Student: The target is a YdhG-like domain-containing protein from Cellulomonas: MARGDAPASTVEEYLDALPAADAAALRRVRDEILALVPGGDQRISYQVPCVTYRDRPLVSLSRARDHLSLHLQSPPLARALAGTVTDVRWSGATAHFTADAPPSRATLEQVVRGRIAEVDARLDARSAGRG

The starting nanobody is: DVQLVESGGGLVQAGGSLRLSCAASGFTGIDIYSYWGRQAPGKGREWVSGITYDGGSPAYASSVKGRFTISRDNAKNTLYLQMNNLKPEDTALYYCARLVLDLRTDEIYVYWGQGTQVTVSS

Predicted starting complex, target first:
């Protein structure tokens, strides 16, 4: 981190510390995701940007040495998408990409809609008195 | 046992229509998200269309938007794909998939059907 030893406390602090192309790519992906999430918000969680929905983690974004990552936080959804979504490289519940080749809008829609459905199902089951 | 069974495929001339069904049985959890995928000969699998359980958020691949309509009948536990204005490029094995929340374990599982063949002649 260029600003001393403390991890970023805001999403923009995290992005501002990255190389310009990586920061621009992650900002675009973050903005597209937020546009797809009703009442969506963002925070730093586990030291990386995290988009939230109904006050739950939805997806996270990060930069590694040689790629950028979209973390779905759902192994079942990633498995369901990995055979048909090919504009990213899958590693477990994480989609890898580069600043030059970000995920398409269609890919982001599938990830976000699937994750929203998972969050809704869990929260609604808890409200119904899940046994 | 859990099953997803597709039907409604067949041979159709270009410009024609087909309606695919995916009947689900044996599920004890909450169906949260379902989709149709397809695999053409010599090509990878392609996501075609998906829908949430409440039916409020259908989505489509750009190659089928405006021609295909996904729907579900929760009383019959069945997912549908209405395919209009079919093209030779739509020739593929079409399969359904379902994400289910298991209320006993709080885990999500994905299930796939075996598929139904659609062949569009020119």
């Amino acid at each position: 981190m260029a600003r001393g030893d403390a991890p970023a406390s805001t999403v923009e602090e995290y992005l501002d510390a990255l190389p310009a192309a990586d920061a621009a790519a992650l900002r675009r992906v973050r903005d597209e995701i937020l546009a797809l999430v009703p009442g969506g918000d963002q925070r730093i969680s586990y030291q990386v940007p995290c988009v939230t929905y109904r006050d739950r983690p939805l997806v996270s974004l990060s930069r590694a040495r040689d790629h950028l990552s979209l973390h779905l936080q759902s192994p079942p959804l990633a498995r369901a998408l990995a055979g048909t979504v090919t504009d990213v490289r899958w590693s477990g519940a994480t989609a890898h990409f580069t600043a030059d080749a970000p995920p398409s809008r269609a890919t982001l829609e599938q990830v976000v809609r699937g994750r929203i459905a998972e969050v809704d199902a869990r929260l609604d089951a808890r409200s119904a008195g899940r046994g | 046992d859990v099953q997803l069974v597709e039907s409604g495929g067949g041979l159709v001339q270009a410009g024609g229509s087909l309606r695919l069904s995916c009947a689900a049985s044996g599920f004890t959890g909450i169906d949260i998200y379902s989709y149709w995928g397809r695999q053409a000969p010599g090509k990878g699998r392609e996501w075609v269309s998906g829908i949430t359980y409440d039916g409020g958020s259908p989505a489509y691949a750009s190659s089928v938007k405006g021609r295909f309509t996904i729907s579900r009948d929760n009383a019959k536990n069945t997912l549908y794909l209405q395919m209009n204005n079919l093209k030779p490029e739509d020739t593929a094995l079409y399969y359904c998939a379902r994400l289910v929340l298991d209320l006993r374990t709080d885990e999500i599982y994905v299930y796939w059907g075996q598929g139904t063949q659609v062949t569009v002649s020119s």

All structures and changes in binding here are predicted rather than measured.

The first candidate is I32L+D54S+S57L. Binder I32 touches target E118 and A121, D54 has no steady partner, and S57's backbone hydrogen-bonds to target R113. What happens?

Tutor: Predicted binding is stronger, so this becomes the template, the design we build on. L32 meets target A117 and E118, and L57 lies against target R113. The pose shifts, giving binder E107 a salt bridge to target R79, while binder Y35 and R45 lose contacts. No single mutation can take the credit.

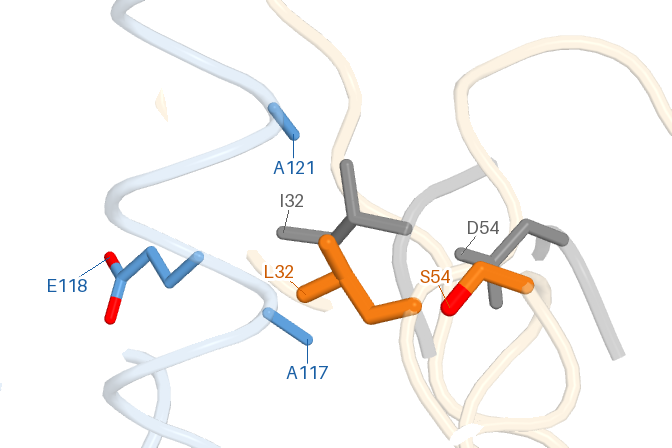
I32L+D54S with target A117, E118 and A121, showing old side chains gray, new ones orange and target residues blue. Throughout, dashed lines are the polar contacts of just the one model drawn; the text counts only contacts that most of the models share.

Student: What about L103Y in CDR3, where leucine grazes target R122 and A125?

Tutor: It is computed to be highly unfavorable. No reliable pose emerges, so contacts cannot explain why.

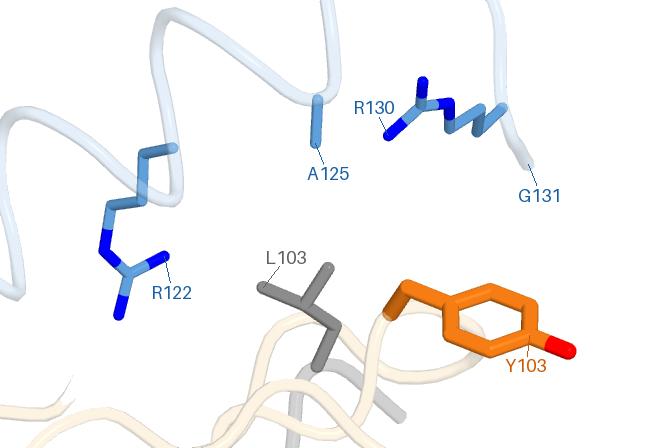
L103Y with target R122, A125 and R130.

Student: And L99V, at a CDR3 leucine resting against target A80?

Tutor: Predicted binding is much weaker, and the pose is uncertain. Valine may be too short here.

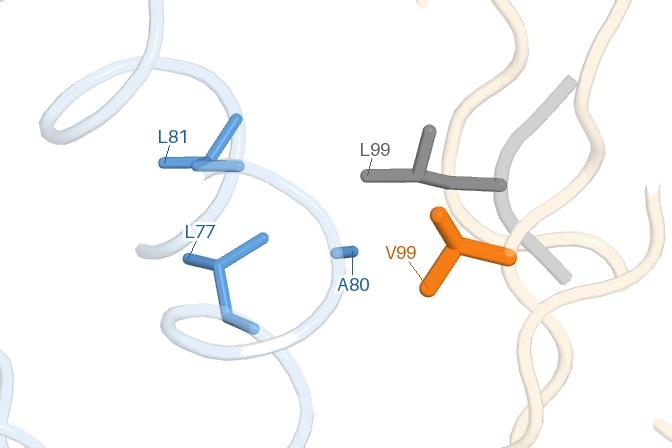
L99V with target L77, A80 and L81.

Student: How does L101Y+D106S+I108R fare? In CDR3, L101 touches target R122, D106 salt-bridges it, and I108 contacts target P76, L77 and E118.

Tutor: It is predicted to impair binding severely, leaving no dependable pose. Removing a salt bridge and putting charge against a partly nonpolar patch could both contribute.

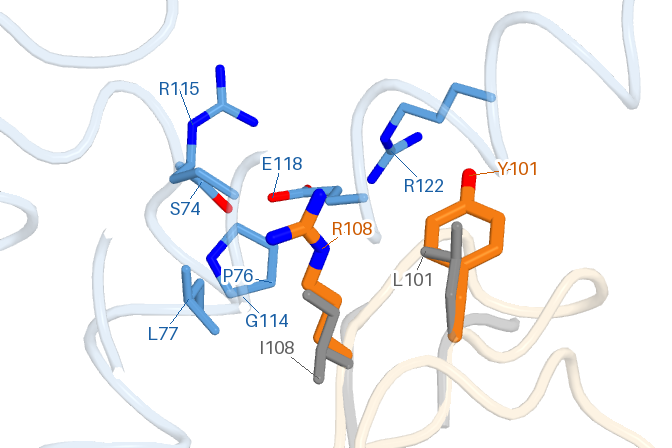
I108R+L101Y overlaid on the template's pose, with target P76, L77, E118 and R122.

Student: L57W+E107Y+I108G changes the leucine against target R113, the glutamate paired with target R79, and that same isoleucine. The result?

Tutor: Much weaker predicted binding, with no trustworthy pose. Lost charge pairing, lost nonpolar contact or tryptophan's bulk might be responsible.

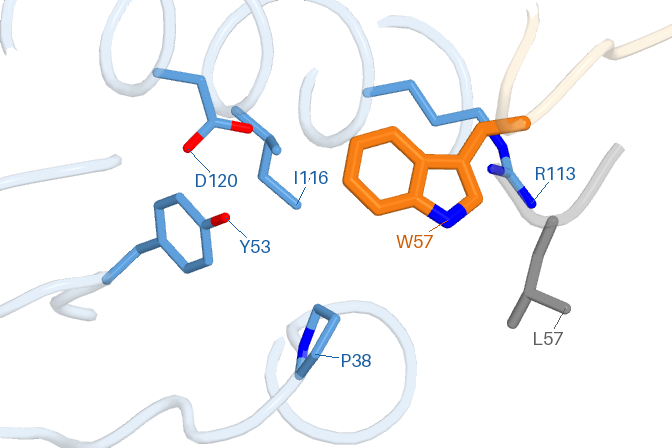
L57W with target P38, R113 and I116.

Student: In G55R+T105E+V110K, G55 and T105 lack steady partners, while V110 touches target A80. What follows?

Tutor: The combination is computed to be favorable and becomes the template. In CDR2, R55 hydrogen-bonds to target Y53 and salt-bridges target D120, which also gains a hydrogen bond from binder S54. K110 hydrogen-bonds to the target's T84 and A80 backbone, while E105 stays unengaged. The long, positive side chains probably help by reaching polar partners.

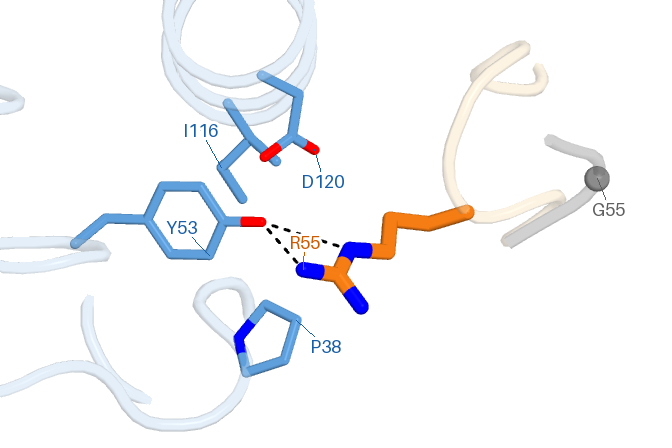
G55R with target Y53 and D120, the old binder overlaid on the new pose.

Student: L32I+R55G+K110A replaces both those positive residues and the leucine against target A117 and E118. How does it compare?

Tutor: Predicted binding is far weaker. I32 keeps leucine's partners, but G55 has none and A110 simply rests against target A80. The lost polar bonds are the likely cause.

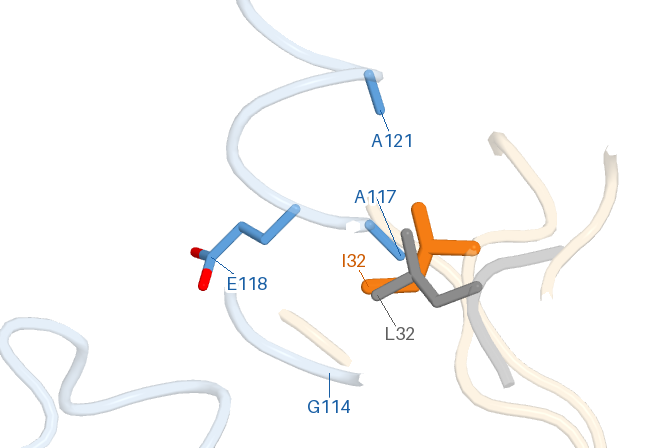
L32I with target A117 and E118.

Student: What does P58T do, at a CDR2 proline without steady target contact?

Tutor: It is predicted to improve binding and joins the template. T58 only brushes target R113, which explains little; removing proline may relax the backbone.

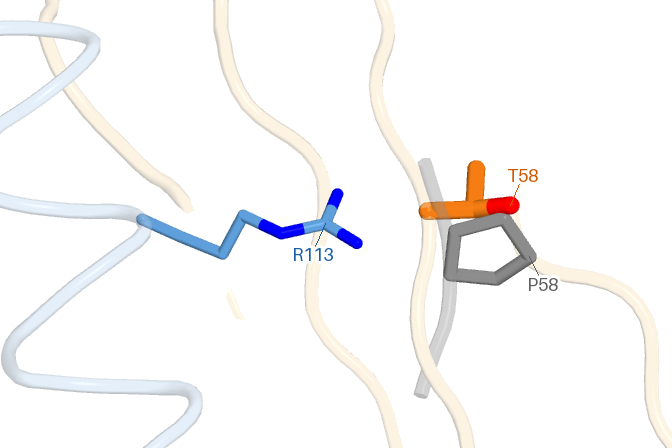
P58T with target R113.

Student: And I108M, where isoleucine now contacts target P76, L77, A80 and E118?

Tutor: Predicted binding is weaker. Methionine loses target A80 but keeps the others, and binder S54 sits less snugly against target D120. Branched isoleucine may fit this patch better than a flexible chain.

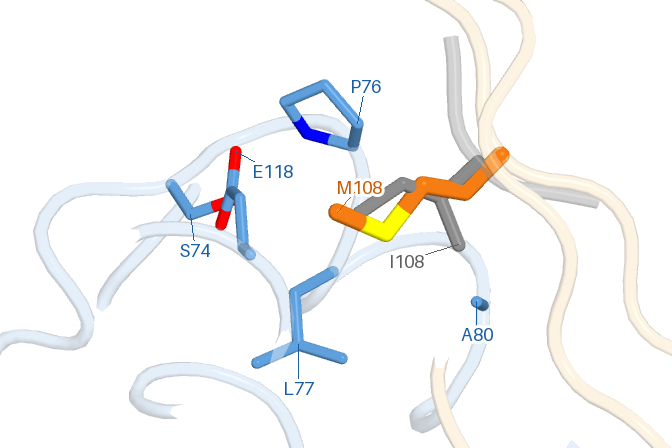
I108M with target P76, L77, A80 and E118.

Student: Next is L32E+A59Y+L99I. L32 touches target A117 and E118, A59 meets target E109, and L99 skims target L77, A80 and L81.

Tutor: That is computed to be strongly unfavorable, and the pose is unresolved. Glutamate could be repelled by target E118, though the mutations cannot be separated.

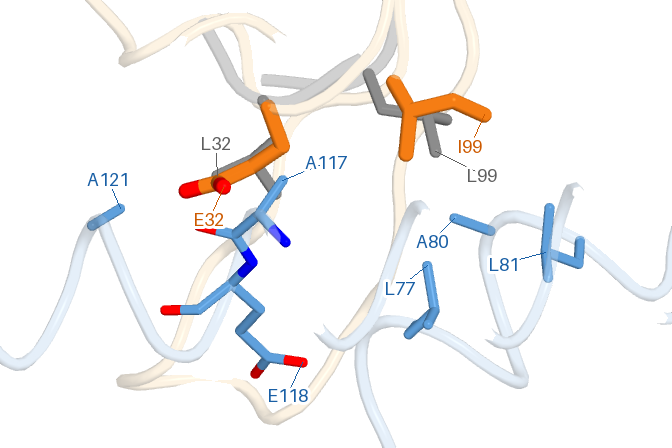
L32E+L99I overlaid on the template's pose, with target L77, A80, A117 and E118.

Student: What of D31S, at a CDR1 aspartate with no lasting target contact?

Tutor: Predicted binding is stronger, making this the template. Serine has no steady partner either, so contacts do not explain it. Removing negative charge near an acidic target helix might help.

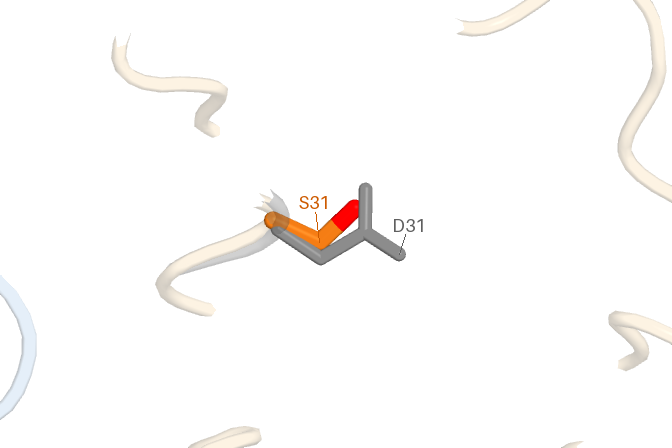
D31S, with no target residue close enough to draw.

Student: Consider I30V+T52L+I108M. I30 grazes target A121, T52 touches target R113 and A117, and I108 covers the patch around target L77.

Tutor: Together they are predicted to impair binding greatly. V30 still grazes target A121. L52 picks up target I116 as binder L57 loses it, and M108 again loses target A80. Binder R55 trades close contacts for a salt bridge to target D120. Crowding in CDR2 may add to methionine's cost.

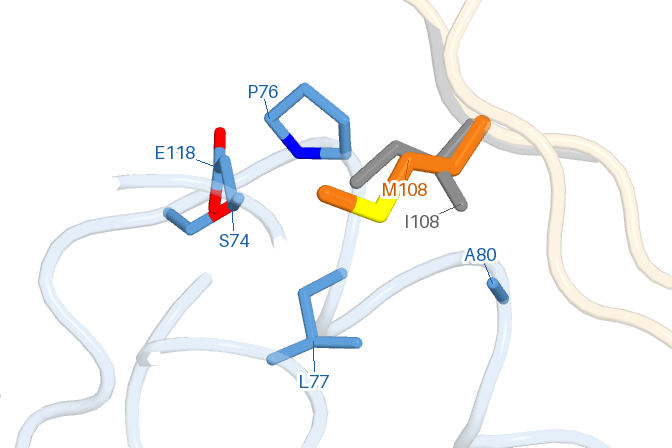
I108M with target P76, L77 and A80.

Student: And L32I+T52Y+D106F? L32 contacts target A117 and E118, T52 contacts target R113 and A117, and D106 pairs with target R122.

Tutor: Predicted binding is much weaker. I32 keeps its partners, Y52 exchanges target A117 for G114, and F106 touches target R122 without a salt bridge. Binder Y33 and W47 lose contacts. The missing charge and added bulk are plausible causes.

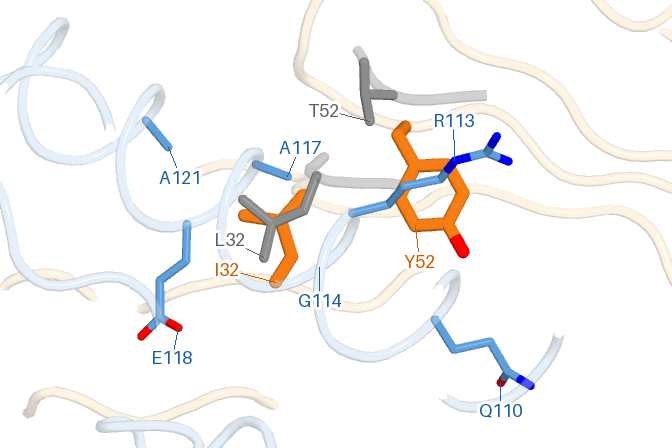
L32I+T52Y with target R113, G114, A117 and E118.

Student: L32T+E107R+K110D alters that same leucine, the glutamate bridging to target R79, and the lysine hydrogen-bonded to target T84. What then?

Tutor: It is computed to be very unfavorable. The pose shifts: T32 adds target A121, R107 only brushes target R122, and D110 takes over target R79. Binder R55 loses its bond to target Y53. The charge reversals may pull the binder out of position.

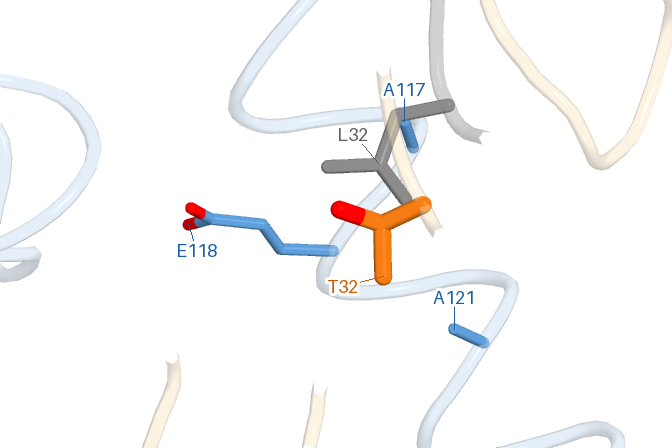
L32T with target A117, E118 and A121.

Student: How about S54D+L99W+L103V? S54 hydrogen-bonds to target D120, L99 skims target L77, A80 and L81, and L103 now meets target R130.

Tutor: Predicted binding is far weaker, without a credible pose. Aspartate may repel target D120, and tryptophan may not fit.

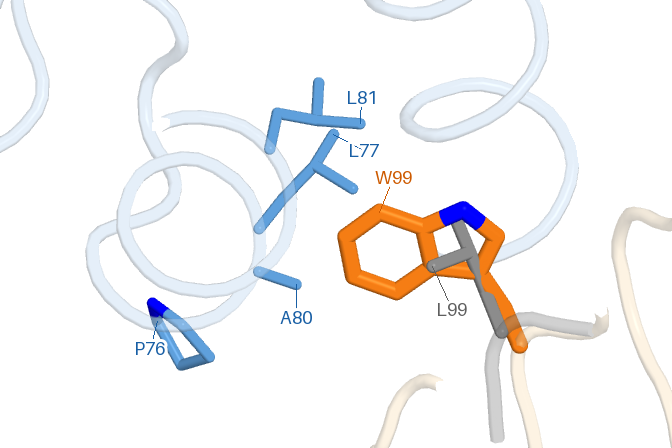
L99W overlaid on the template's pose, with target L77, A80 and L81.

Student: What does K110F do, given lysine's hydrogen bond to target T84?

Tutor: It is predicted to impair binding. The ring lies against target A80 and T84, which apparently does not make up for that bond.

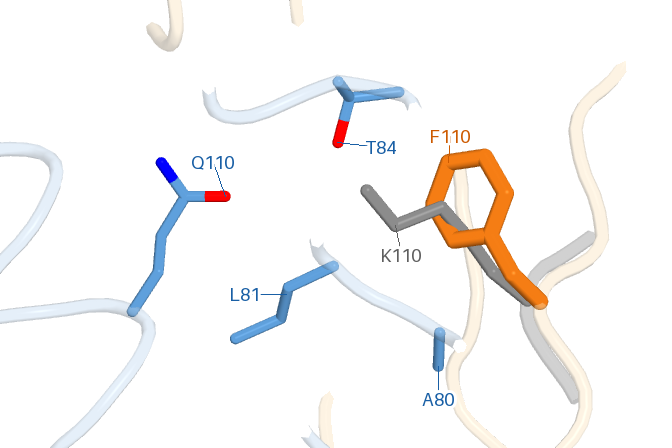
K110F with target A80 and T84.

Student: And L99D, where leucine lightly contacts target L77, A80 and L81?

Tutor: This mutation is computed to be highly unfavorable. D99 finds no steady partner, binder K110 loses its bond to target T84, and binder R55 leaves target P38. Charge probably suits this nonpolar spot poorly, and leucine may also support CDR3's shape.

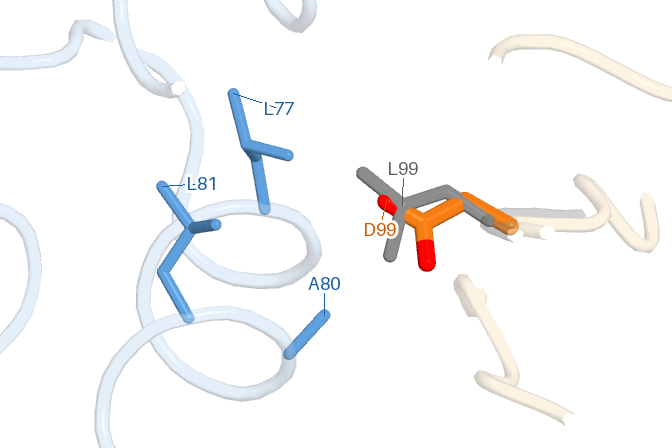
L99D with target L77, A80 and L81.

Student: Which design comes out best overall?

Tutor: The template carrying D31S+I32L+D54S+G55R+S57L+P58T+T105E+V110K. Its predicted binding is much stronger than the starting nanobody's, and its interface is modelled with confidence.

Its sequence is: DVQLVESGGGLVQAGGSLRLSCAASGFTGISLYSYWGRQAPGKGREWVSGITYSRGLTAYASSVKGRFTISRDNAKNTLYLQMNNLKPEDTALYYCARLVLDLREDEIYKYWGQGTQVTVSS

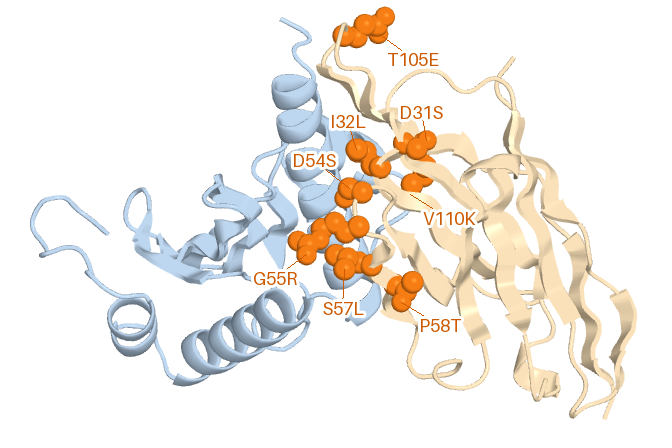
The final complex, with the target pale blue, the binder pale orange and side chains that differ from the start as orange spheres.

Student: So what does this target want from a binder?

Tutor: The predictions favor medium-sized nonpolar side chains against its helices: L32 on target A117 and E118, L57 on target R113 and I116, and I108 on target P76, L77 and A80. Framework W47 adds a broad contact with target A106, E109 and Q110.

Around these, they favor complementary polar groups: binder S54 and R55 near target D120 and Y53, binder D106 and E107 opposite target R122 and R79, and binder K110 bonding to target T84. Several of these were changed only in combination, so their individual worth is uncertain.

Single mutations in the binder support serine at 31, threonine at 58, isoleucine at 108, lysine at 110, and leucine at 99 and 103, however light some of their contacts. The predictions disfavor valine or aspartate at 99, tyrosine at 103, methionine at 108 and phenylalanine at 110. More tentatively, they argue against adding bulk at 52 or removing the acids at 106 and 107.